The starting design is an antibody Fv set against a largely helical face of its target, a bacterial tetratricopeptide repeat protein. Every structure and binding verdict here comes from computation, not experiment.

Target: MKEGDSAFEKDFFNSALKHYEYAEDLIPNPHTDWEIALHVYVALGDCYFNLENYESANYCYNRALLCPDGIGCGYVWLGLGESLYELNRLEEAKDALMRAYILEGEDIFEDEKYFDIIKEVI

Starting design: VH: QVELVQSGAEVKKPGESLKISCKGSGYTFTSYAIGWVRQAPGKGLEWMGEIAPFFNMTEYSPSFQGQVTISADKSISTAYLQWSSLKASDTAMYYCARGGYILTYLDYWGQGTLVTVSS VL: DIALTQPASVSGSPGQSITISCTGTSSDILDGIFASWYQQHPGKAPKLMIYEASKRPSGVSNRFSGSKSGNTASLTISGLQAEDEADYYCSSLSTSLRGIVFGGGTKLTVL

Predicted complex (target, then binder):
């Protein structure tokens, strides 16, 4: 599936979003105590990211960070860094992307532009 | 330019209800969590909980779960802290504060709302 | 349960440097890249001085610096000035409570 803002892709991510919002509602409070919450918040973050709602994506990845094992998950740091990049918060983006790199290495960077901004400090 | 403005001081009696407010401006309100922090007279800071206004989603410190309700109205960029039945021990200064880009710090703080509960 | 221990008070003379410590359990301070420091003058709201252990927000003097070593975070104020007299709070992410925890606070007196 091509990334972008096509009507079909937006319908897909909007439908996925509603599914994960329903799943999130089923998690007992406090949400961040539950291991399943990490996967749900990452999925919500990915949905918002693909819908180009980077502020909501960033918030979801922040919630994932607070879940069990979230601090040790390179994909969470990658999502934080990518969303910050798209929000033009480049110094904060570099910090988060560097943490993703330390945890997972170069291979998790699918789009080179996010890896490019940390090359200068590696 | 980021500003959090809280409602004014309150003097209440035990058993009364109360809802205090925190209005954010100078930023996209729905993109940041709003936390609430209590400071009893002469005491330190206590994190009470937070709300993510976009999702209307709350988290509470275990000490405050069931004791207060945190809510928001994103149409007017306002968060709320409320009690259904105040106790004398609720006498404190209450701050709202905005979460940073990582939810481990609070970057901008309201001026505080003093709540006094006495017979 | 999580506790962040700070000294109750510290003092220094104008122009000197002082350091305030903040010590907790290894789980909270090992995640201490999230250590933060707040300044509170009497009757005023807290102000963020340091976040992520050592970063300063825009507008905070470079006289304020933060560091971490083991399970202890430190705030150092160099070139001490009268206006630095305030209460100082550290905070960290509590991995067991999944939220923010504050230390008990340190009163800084400038003599």
């Amino acid at each position: 599936m091509k990334e972008g803002d096509s009507a079909f892709e937006k319908d897909f991510f909007n439908s996925a979003l509603k599914h994960y919002e329903y799943a999130e509602d089923l998690i007992p409070n406090p949400h961040t105590d539950w291991e399943i919450a990490l996967h749900v918040y990452v999925a919500l973050g990915d949905c918002y990211f693909n819908l180009e709602n980077y502020e909501s994506a960033n918030y979801c990845y922040n919630r994932a960070l607070l879940c069990p094992d979230g601090i040790g998950c390179g994909y969470v740091w990658l999502g934080l860094g990518e969303s910050l990049y798209e929000l033009n918060r480049l110094e904060e983006a570099k910090d988060a992307l560097m943490r993703a790199y330390i945890l997972e290495g170069e291979d998790i960077f699918e789009d080179e532009k996010y890896f490019d901004i940390i090359k200068e400090v590696i | 330019q980021v500003e959090l403005v809280q409602s004014g001081a309150e003097v209440k009696k035990p058993g009364e209800s109360l809802k205090i407010s925190c209005k954010g401006s100078g930023y996209t309100f729905t993109s940041y969590a709003i936390g609430w922090v209590r400071q009893a007279p002469g005491k330190g800071l206590e994190w009470m909980g937070e709300i993510a206004p976009f999702f209307n989603m709350t988290e509470y410190s275990p000490s405050f779960q069931g004791q207060v309700t945190i809510s928001a109205d994103k149409s007017i960029s306002t968060a709320y802290l409320q009690w259904s039945s105040l106790k004398a021990s609720d006498t404190a200064m209450y701050y709202c504060a905005r979460g940073g880009y990582i939810l481990t710090y609070l970057d901008y703080w309201g001026q505080g709302t003093l709540v006094t509960v006495s017979s | 349960d999580i506790a962040l221990t700070q000294p109750a008070s510290v003092s220094g003379s104008p122009g000197q440097s002082i350091t305030i410590s903040c010590t907790g359990t290894s789980s909270d301070i090992l995640d201490g890249i999230f250590a933060s420091w707040y300044q509170q003058h009497p009757g005023k709201a807290p102000k963020l001085m340091i976040y992520e252990a050592s970063k300063r927000p825009s507008g905070v003097s470079n006289r304020f610096s933060g560091s971490k070593s083991g399970n202890t975070a430190s705030l150092t104020i160099s070139g001490l000035q009268a206006e630095d007299e305030a209460d100082y709070y550290c905070s960290s992410l509590s991995t067991s409570l999944r939220g923010i925890v504050f230390g008990g606070g340190t009163k800084l007196t400038v003599l």

Numbering runs sequentially along each chain, not by an antibody scheme, and binder residues are marked heavy or light.

Heavy Ala33, Ala52, Phe55 and Met57 gather around target Tyr59, while heavy Glu50 and Glu59 form salt bridges with target Arg63. In CDR-H3, heavy Tyr101 and Leu103 make backbone hydrogen bonds to target Asn62. The light chain covers target Leu66, Ile71 and Trp77, and light Lys55 pairs with target Asp95. Each candidate is compared with the baseline, the best design so far.

Problem: Does heavy Phe55→Ile favour or disfavour binding?

Solution: It favours predicted binding. Both side chains at this CDR-H2 position rest against target Tyr48 and Tyr59, so the local contacts do not explain the gain. Elsewhere, heavy Tyr101 trades target Glu92 for Leu87 and adds a backbone hydrogen bond to target Asn58, while heavy Leu103 reaches target Arg63. The smaller hydrophobe may let CDR-H3 settle better. The mutation joins the baseline.

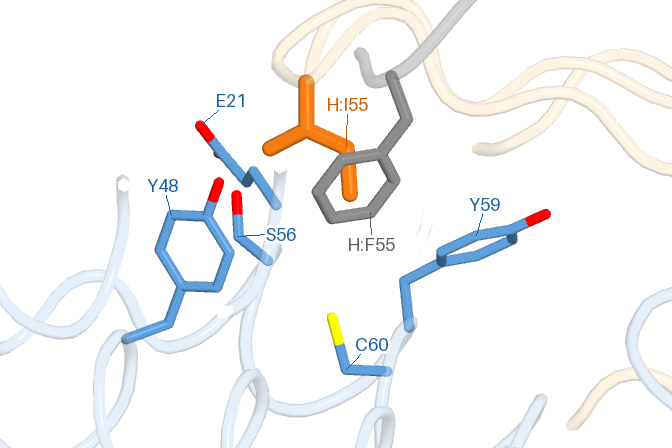
Heavy Phe55→Ile, with the old side chain gray, the new one orange, and target residues, including Tyr48, Ser56 and Tyr59, blue. Only one of the repeated predictions is pictured each time, with dashes for its possible hydrogen bonds; some don't hold up in repeat predictions, and the text doesn't count them.

Problem: Do heavy Phe54→Tyr and heavy Leu103→Glu together compromise recognition of the target?

Solution: Yes, predicted recognition suffers. Heavy Tyr54 in CDR-H2 keeps target Asn53 and adds Glu55. Heavy Glu103 holds on to target Asn62 but loses leucine's contacts with target Tyr59 and Arg63, and heavy Ala33 and Glu50 also let go of that tyrosine. A charge in a hydrophobic spot is a plausible cause, though neither mutation is tested alone. The baseline stays.

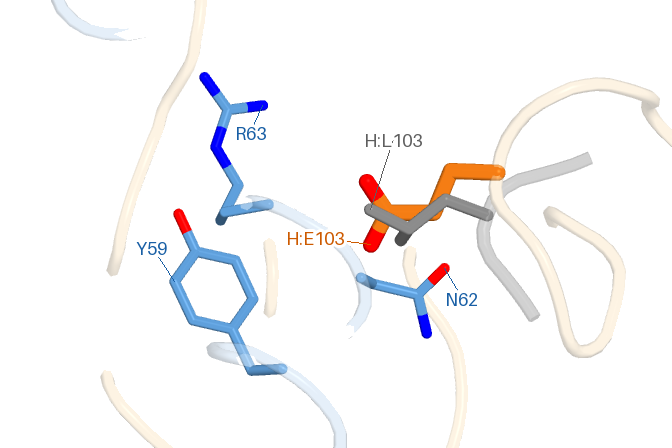
Heavy Leu103→Glu beside target Tyr59, Asn62 and Arg63.

Problem: Is heavy Tyr101→Trp a gain, a loss or neutral for binding?

Solution: Neutral, by prediction. Either ring lies against target Leu84, Leu87 and Arg89, and the backbone hydrogen bonds to target Asn58 and Asn62 persist. The larger aromatic seems to do the same job, so tyrosine stays.

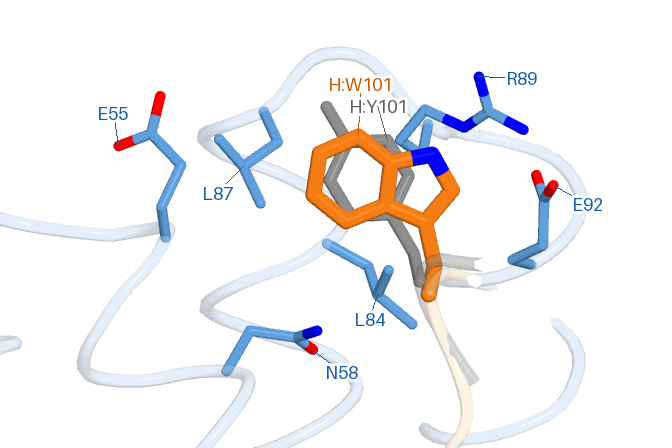
Heavy Tyr101→Trp among target Asn58, Leu84, Leu87 and Arg89.

Problem: Would a candidate with heavy Ala52→Gly and heavy Glu59→Gln bind less well than the baseline?

Solution: No, it is expected to bind better. In CDR-H2, glycine only grazes target Tyr59, where alanine presses against it. Glutamine still lies along target Arg63, with a hydrogen bond replacing the salt bridge. The pose shifts: heavy Ser31 and Tyr32 gain contacts with target Arg89, and heavy Phe54 with target Glu55, while some packing on target Tyr59 and Tyr41 goes. Removing a methyl group may allow this reseating, but the credit belongs to the pair. Both are carried forward.

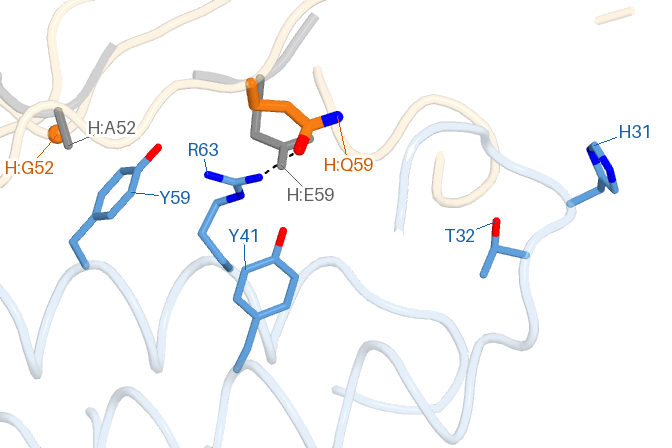
Heavy Ala52→Gly and Glu59→Gln with target Tyr41, Tyr59 and Arg63.

Problem: Is binding favoured or disfavoured by light Leu93→Tyr?

Solution: It is favoured in the model. This CDR-L3 position touches target Leu66 before and after, and a broad ring may cover that leucine better. The heavy chain also adjusts, gaining packing on target Glu24, Tyr59 and Leu80 while losing hydrogen bonds to target Tyr59 and Asp95, so the benefit could be indirect. Light Tyr93 enters the baseline.

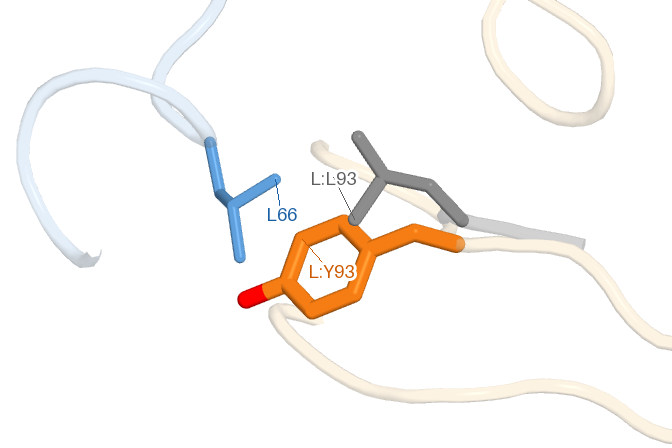
Light Leu93→Tyr next to target Leu66.

Problem: Does heavy Gly100→Ser compromise recognition?

Solution: Yes, modelled recognition is compromised. This CDR-H3 glycine only brushes target Arg89, and serine just skims target Arg89 and Glu92. Heavy Tyr101 gains a hydrogen bond to target Asp95, but heavy Ile55 slips off target Tyr59. These contacts explain little; perhaps the loop needs glycine's backbone freedom. Glycine stays.

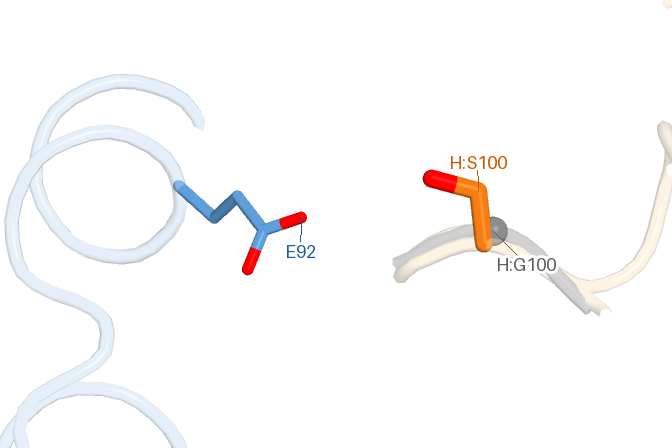
Heavy Gly100→Ser near target Glu92.

Problem: Should light Thr95→Met be labelled gain, loss or neutral?

Solution: Neutral for predicted binding. Threonine in CDR-L3 leans on target Pro68, and methionine extends to Cys67 as well. Extra reach along this target loop apparently adds little, and the baseline is unchanged.

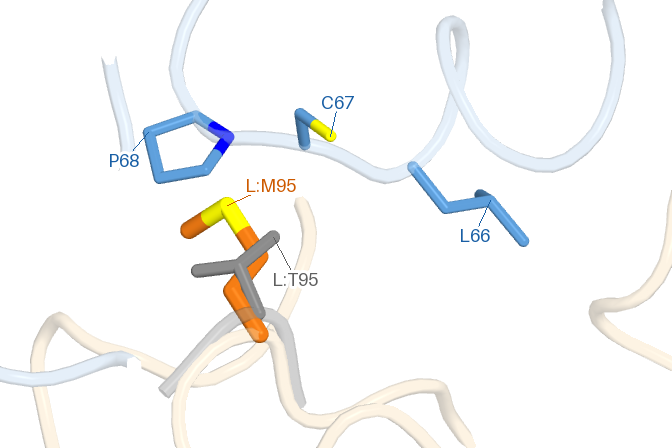
Light Thr95→Met alongside target Leu66, Cys67 and Pro68.

Problem: Would the heavy Ser31→Thr candidate bind less well than the baseline?

Solution: No, it is predicted to bind about as well. This CDR-H1 position keeps its backbone hydrogen bond to target Arg89, and threonine, one methyl larger, also meets target Leu87. Light Ile33 picks up target Ile71, yet the additions bring no clear advantage. Serine stays.

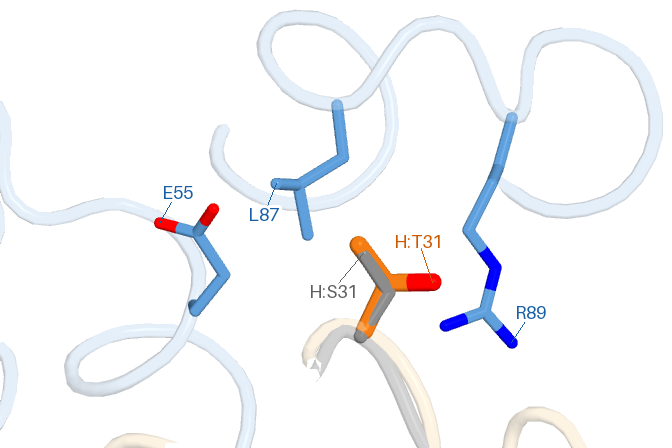
Heavy Ser31→Thr with target Glu55, Leu87 and Arg89.

Problem: Does light Asp31→Tyr favour or disfavour binding?

Solution: It does neither in the model. The CDR-L1 aspartate hardly reaches target Ile71, and tyrosine finds no lasting partner. Light Leu30 gains target Leu66 and Ile71 as heavy Leu103 loses target Leu66, possibly an even trade. The mutation is not kept.

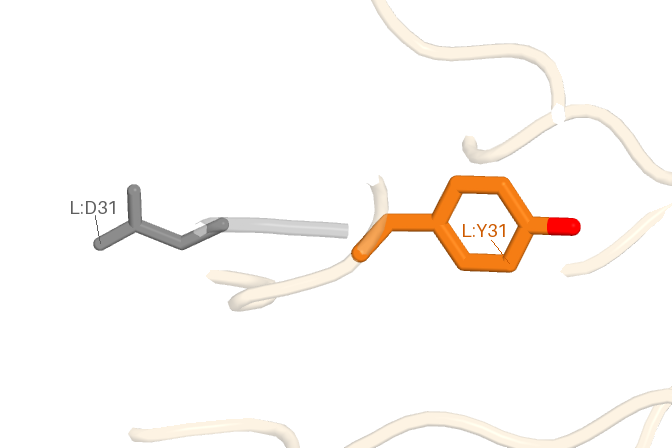
Light Asp31→Tyr, with the old binder laid onto the new pose and no target residue close enough to draw.

Problem: Do heavy Gly52→Lys and light Tyr93→Met together compromise recognition?

Solution: Yes, predicted recognition is severely compromised. In the baseline, heavy Gly52 sits just off target Tyr59 and light Tyr93 covers target Leu66. The candidate cannot be placed reliably, so there are no new contacts to read. Crowding by lysine or loss of the ring could each matter, and this pair alone cannot separate them. Neither is kept.

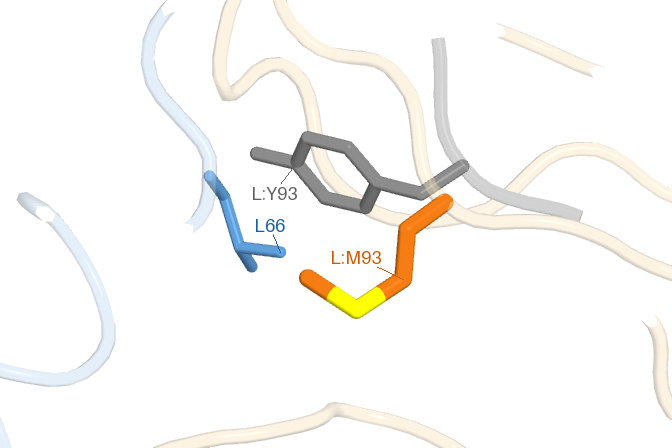
Light Tyr93→Met by target Leu66, with the candidate laid onto the baseline pose.

Problem: Does light Asp31→Asn count as gain, loss or neutral?

Solution: Neutral, as computed. Both residues only skim target Ile71. Heavy Tyr101 gains a hydrogen bond to target Asp95, while heavy Ala33 loses target Tyr59. With tyrosine also tolerated, this peripheral position seems not to depend on its charge. The baseline stands.

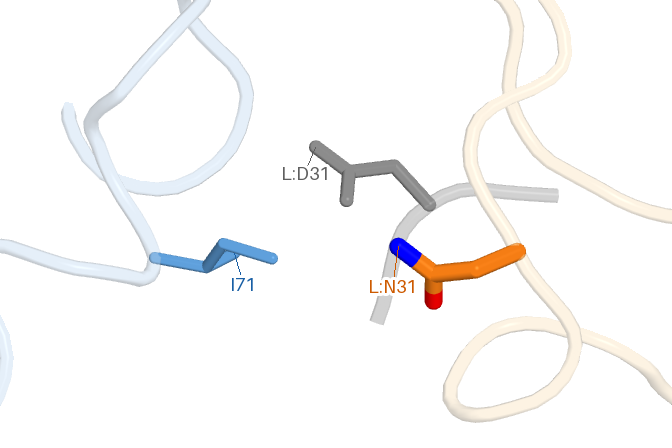
Light Asp31→Asn near target Ile71.

Problem: Would a candidate with only heavy Gly52→Lys bind less well than the baseline?

Solution: Yes, far less well by prediction. Glycine lies at the edge of target Tyr59, whereas lysine yields no trustworthy pose. A long, charged side chain probably has no room there. This mutation suffices for a drop like that of the earlier pair, leaving the effect of light Met93 unknown. Glycine stays.

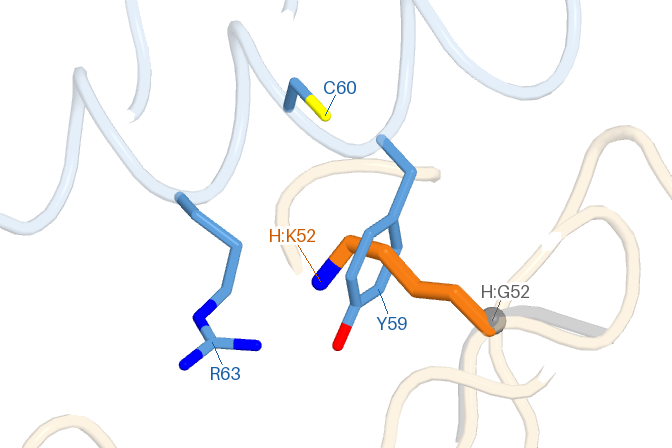
Heavy Gly52→Lys laid onto the baseline pose, with target Tyr59, Cys60 and Arg63.

Problem: Is heavy Phe54→Ala favourable or unfavourable for binding?

Solution: Neither, according to the prediction. Phenylalanine touches target Asn53 and Glu55, while alanine keeps only Glu55. Elsewhere, heavy Gln65 gains a hydrogen bond to target Asn29. The ring appears dispensable, but the baseline retains it.

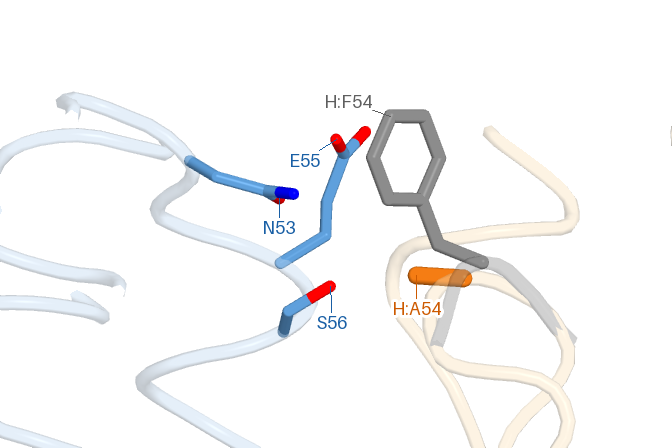
Heavy Phe54→Ala beside target Asn53, Glu55 and Ser56.

Problem: Does heavy Thr58→Gln compromise recognition?

Solution: No, modelled recognition is essentially unaffected. This CDR-H2 threonine makes only glancing contact with target Arg63, as glutamine does with target Tyr59 and Arg63. Heavy Glu50 gains some packing on that tyrosine, but the mutated side chain seems to sit outside the core. Threonine stays.

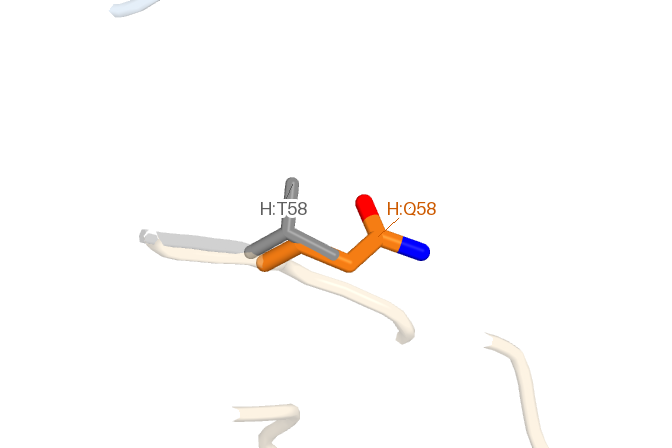
Heavy Thr58→Gln, with no target residue near enough to draw.

Problem: Is heavy Glu50→Tyr a gain, a loss or neutral?

Solution: A large predicted loss. The CDR-H2 glutamate hydrogen-bonds to target Tyr59, and with tyrosine no dependable binding arrangement emerges. The bulky ring may both disrupt that bond and crowd its neighbours. The baseline keeps glutamate.

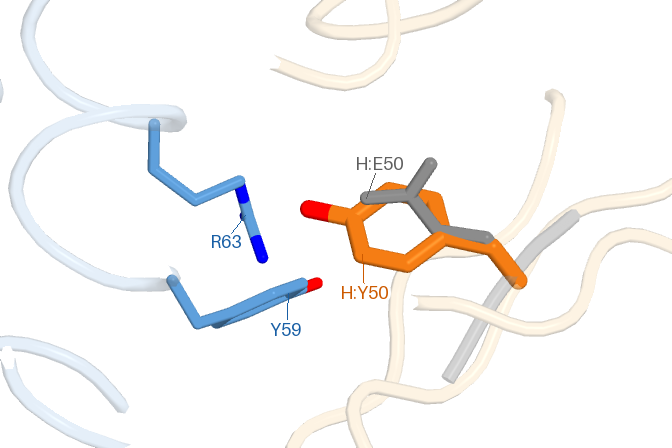
Heavy Glu50→Tyr laid onto the baseline pose, with target Tyr59 and Arg63.

The best design overall carries heavy Ala52→Gly, Phe55→Ile and Glu59→Gln, plus light Leu93→Tyr. It ranks far above the start, and its interface is predicted with confidence.

Final design: VH: QVELVQSGAEVKKPGESLKISCKGSGYTFTSYAIGWVRQAPGKGLEWMGEIGPFINMTQYSPSFQGQVTISADKSISTAYLQWSSLKASDTAMYYCARGGYILTYLDYWGQGTLVTVSS VL: DIALTQPASVSGSPGQSITISCTGTSSDILDGIFASWYQQHPGKAPKLMIYEASKRPSGVSNRFSGSKSGNTASLTISGLQAEDEADYYCSSYSTSLRGIVFGGGTKLTVL

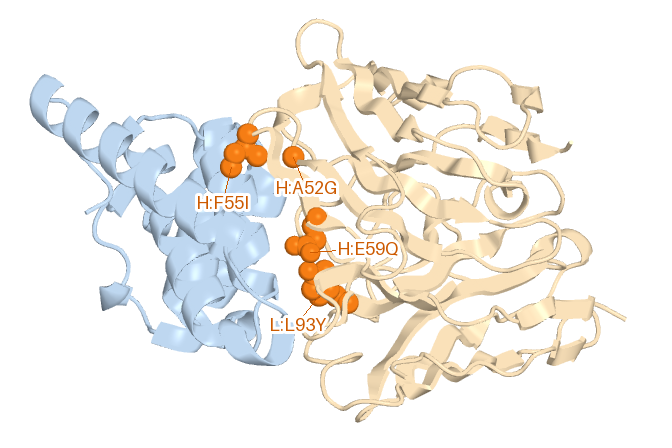
The final complex, with the target pale blue, the binder pale orange and the side chains that differ from the start as orange spheres.

The predictions favour a binder that fits closely around target Tyr59 and Arg63. That means a tiny residue at heavy 52, a compact hydrophobe at heavy 55, and hydrogen bonds from heavy Glu50 and Gln59, although heavy Gly52 and Gln59 are supported as improvements only together. In CDR-H3, they favour glycine at heavy 100, an aromatic at heavy 101 against target Leu84, and probably a hydrophobe at heavy 103, with backbone hydrogen bonds holding target Asn62.

The aromatic light Phe34 and Tyr93 cover target Leu66, while light Lys55 and Arg98 pair with target Asp95 and Asp33. Heavy 31, 54 and 58 and light 31 and 95 tolerate the single mutations tried, without predicted gain. Serine at heavy 100 and, less certainly, glutamate at heavy 103 are disfavoured. Above all, the predictions warn against bulk beside target Tyr59, whether lysine at heavy 52 or tyrosine at heavy 50.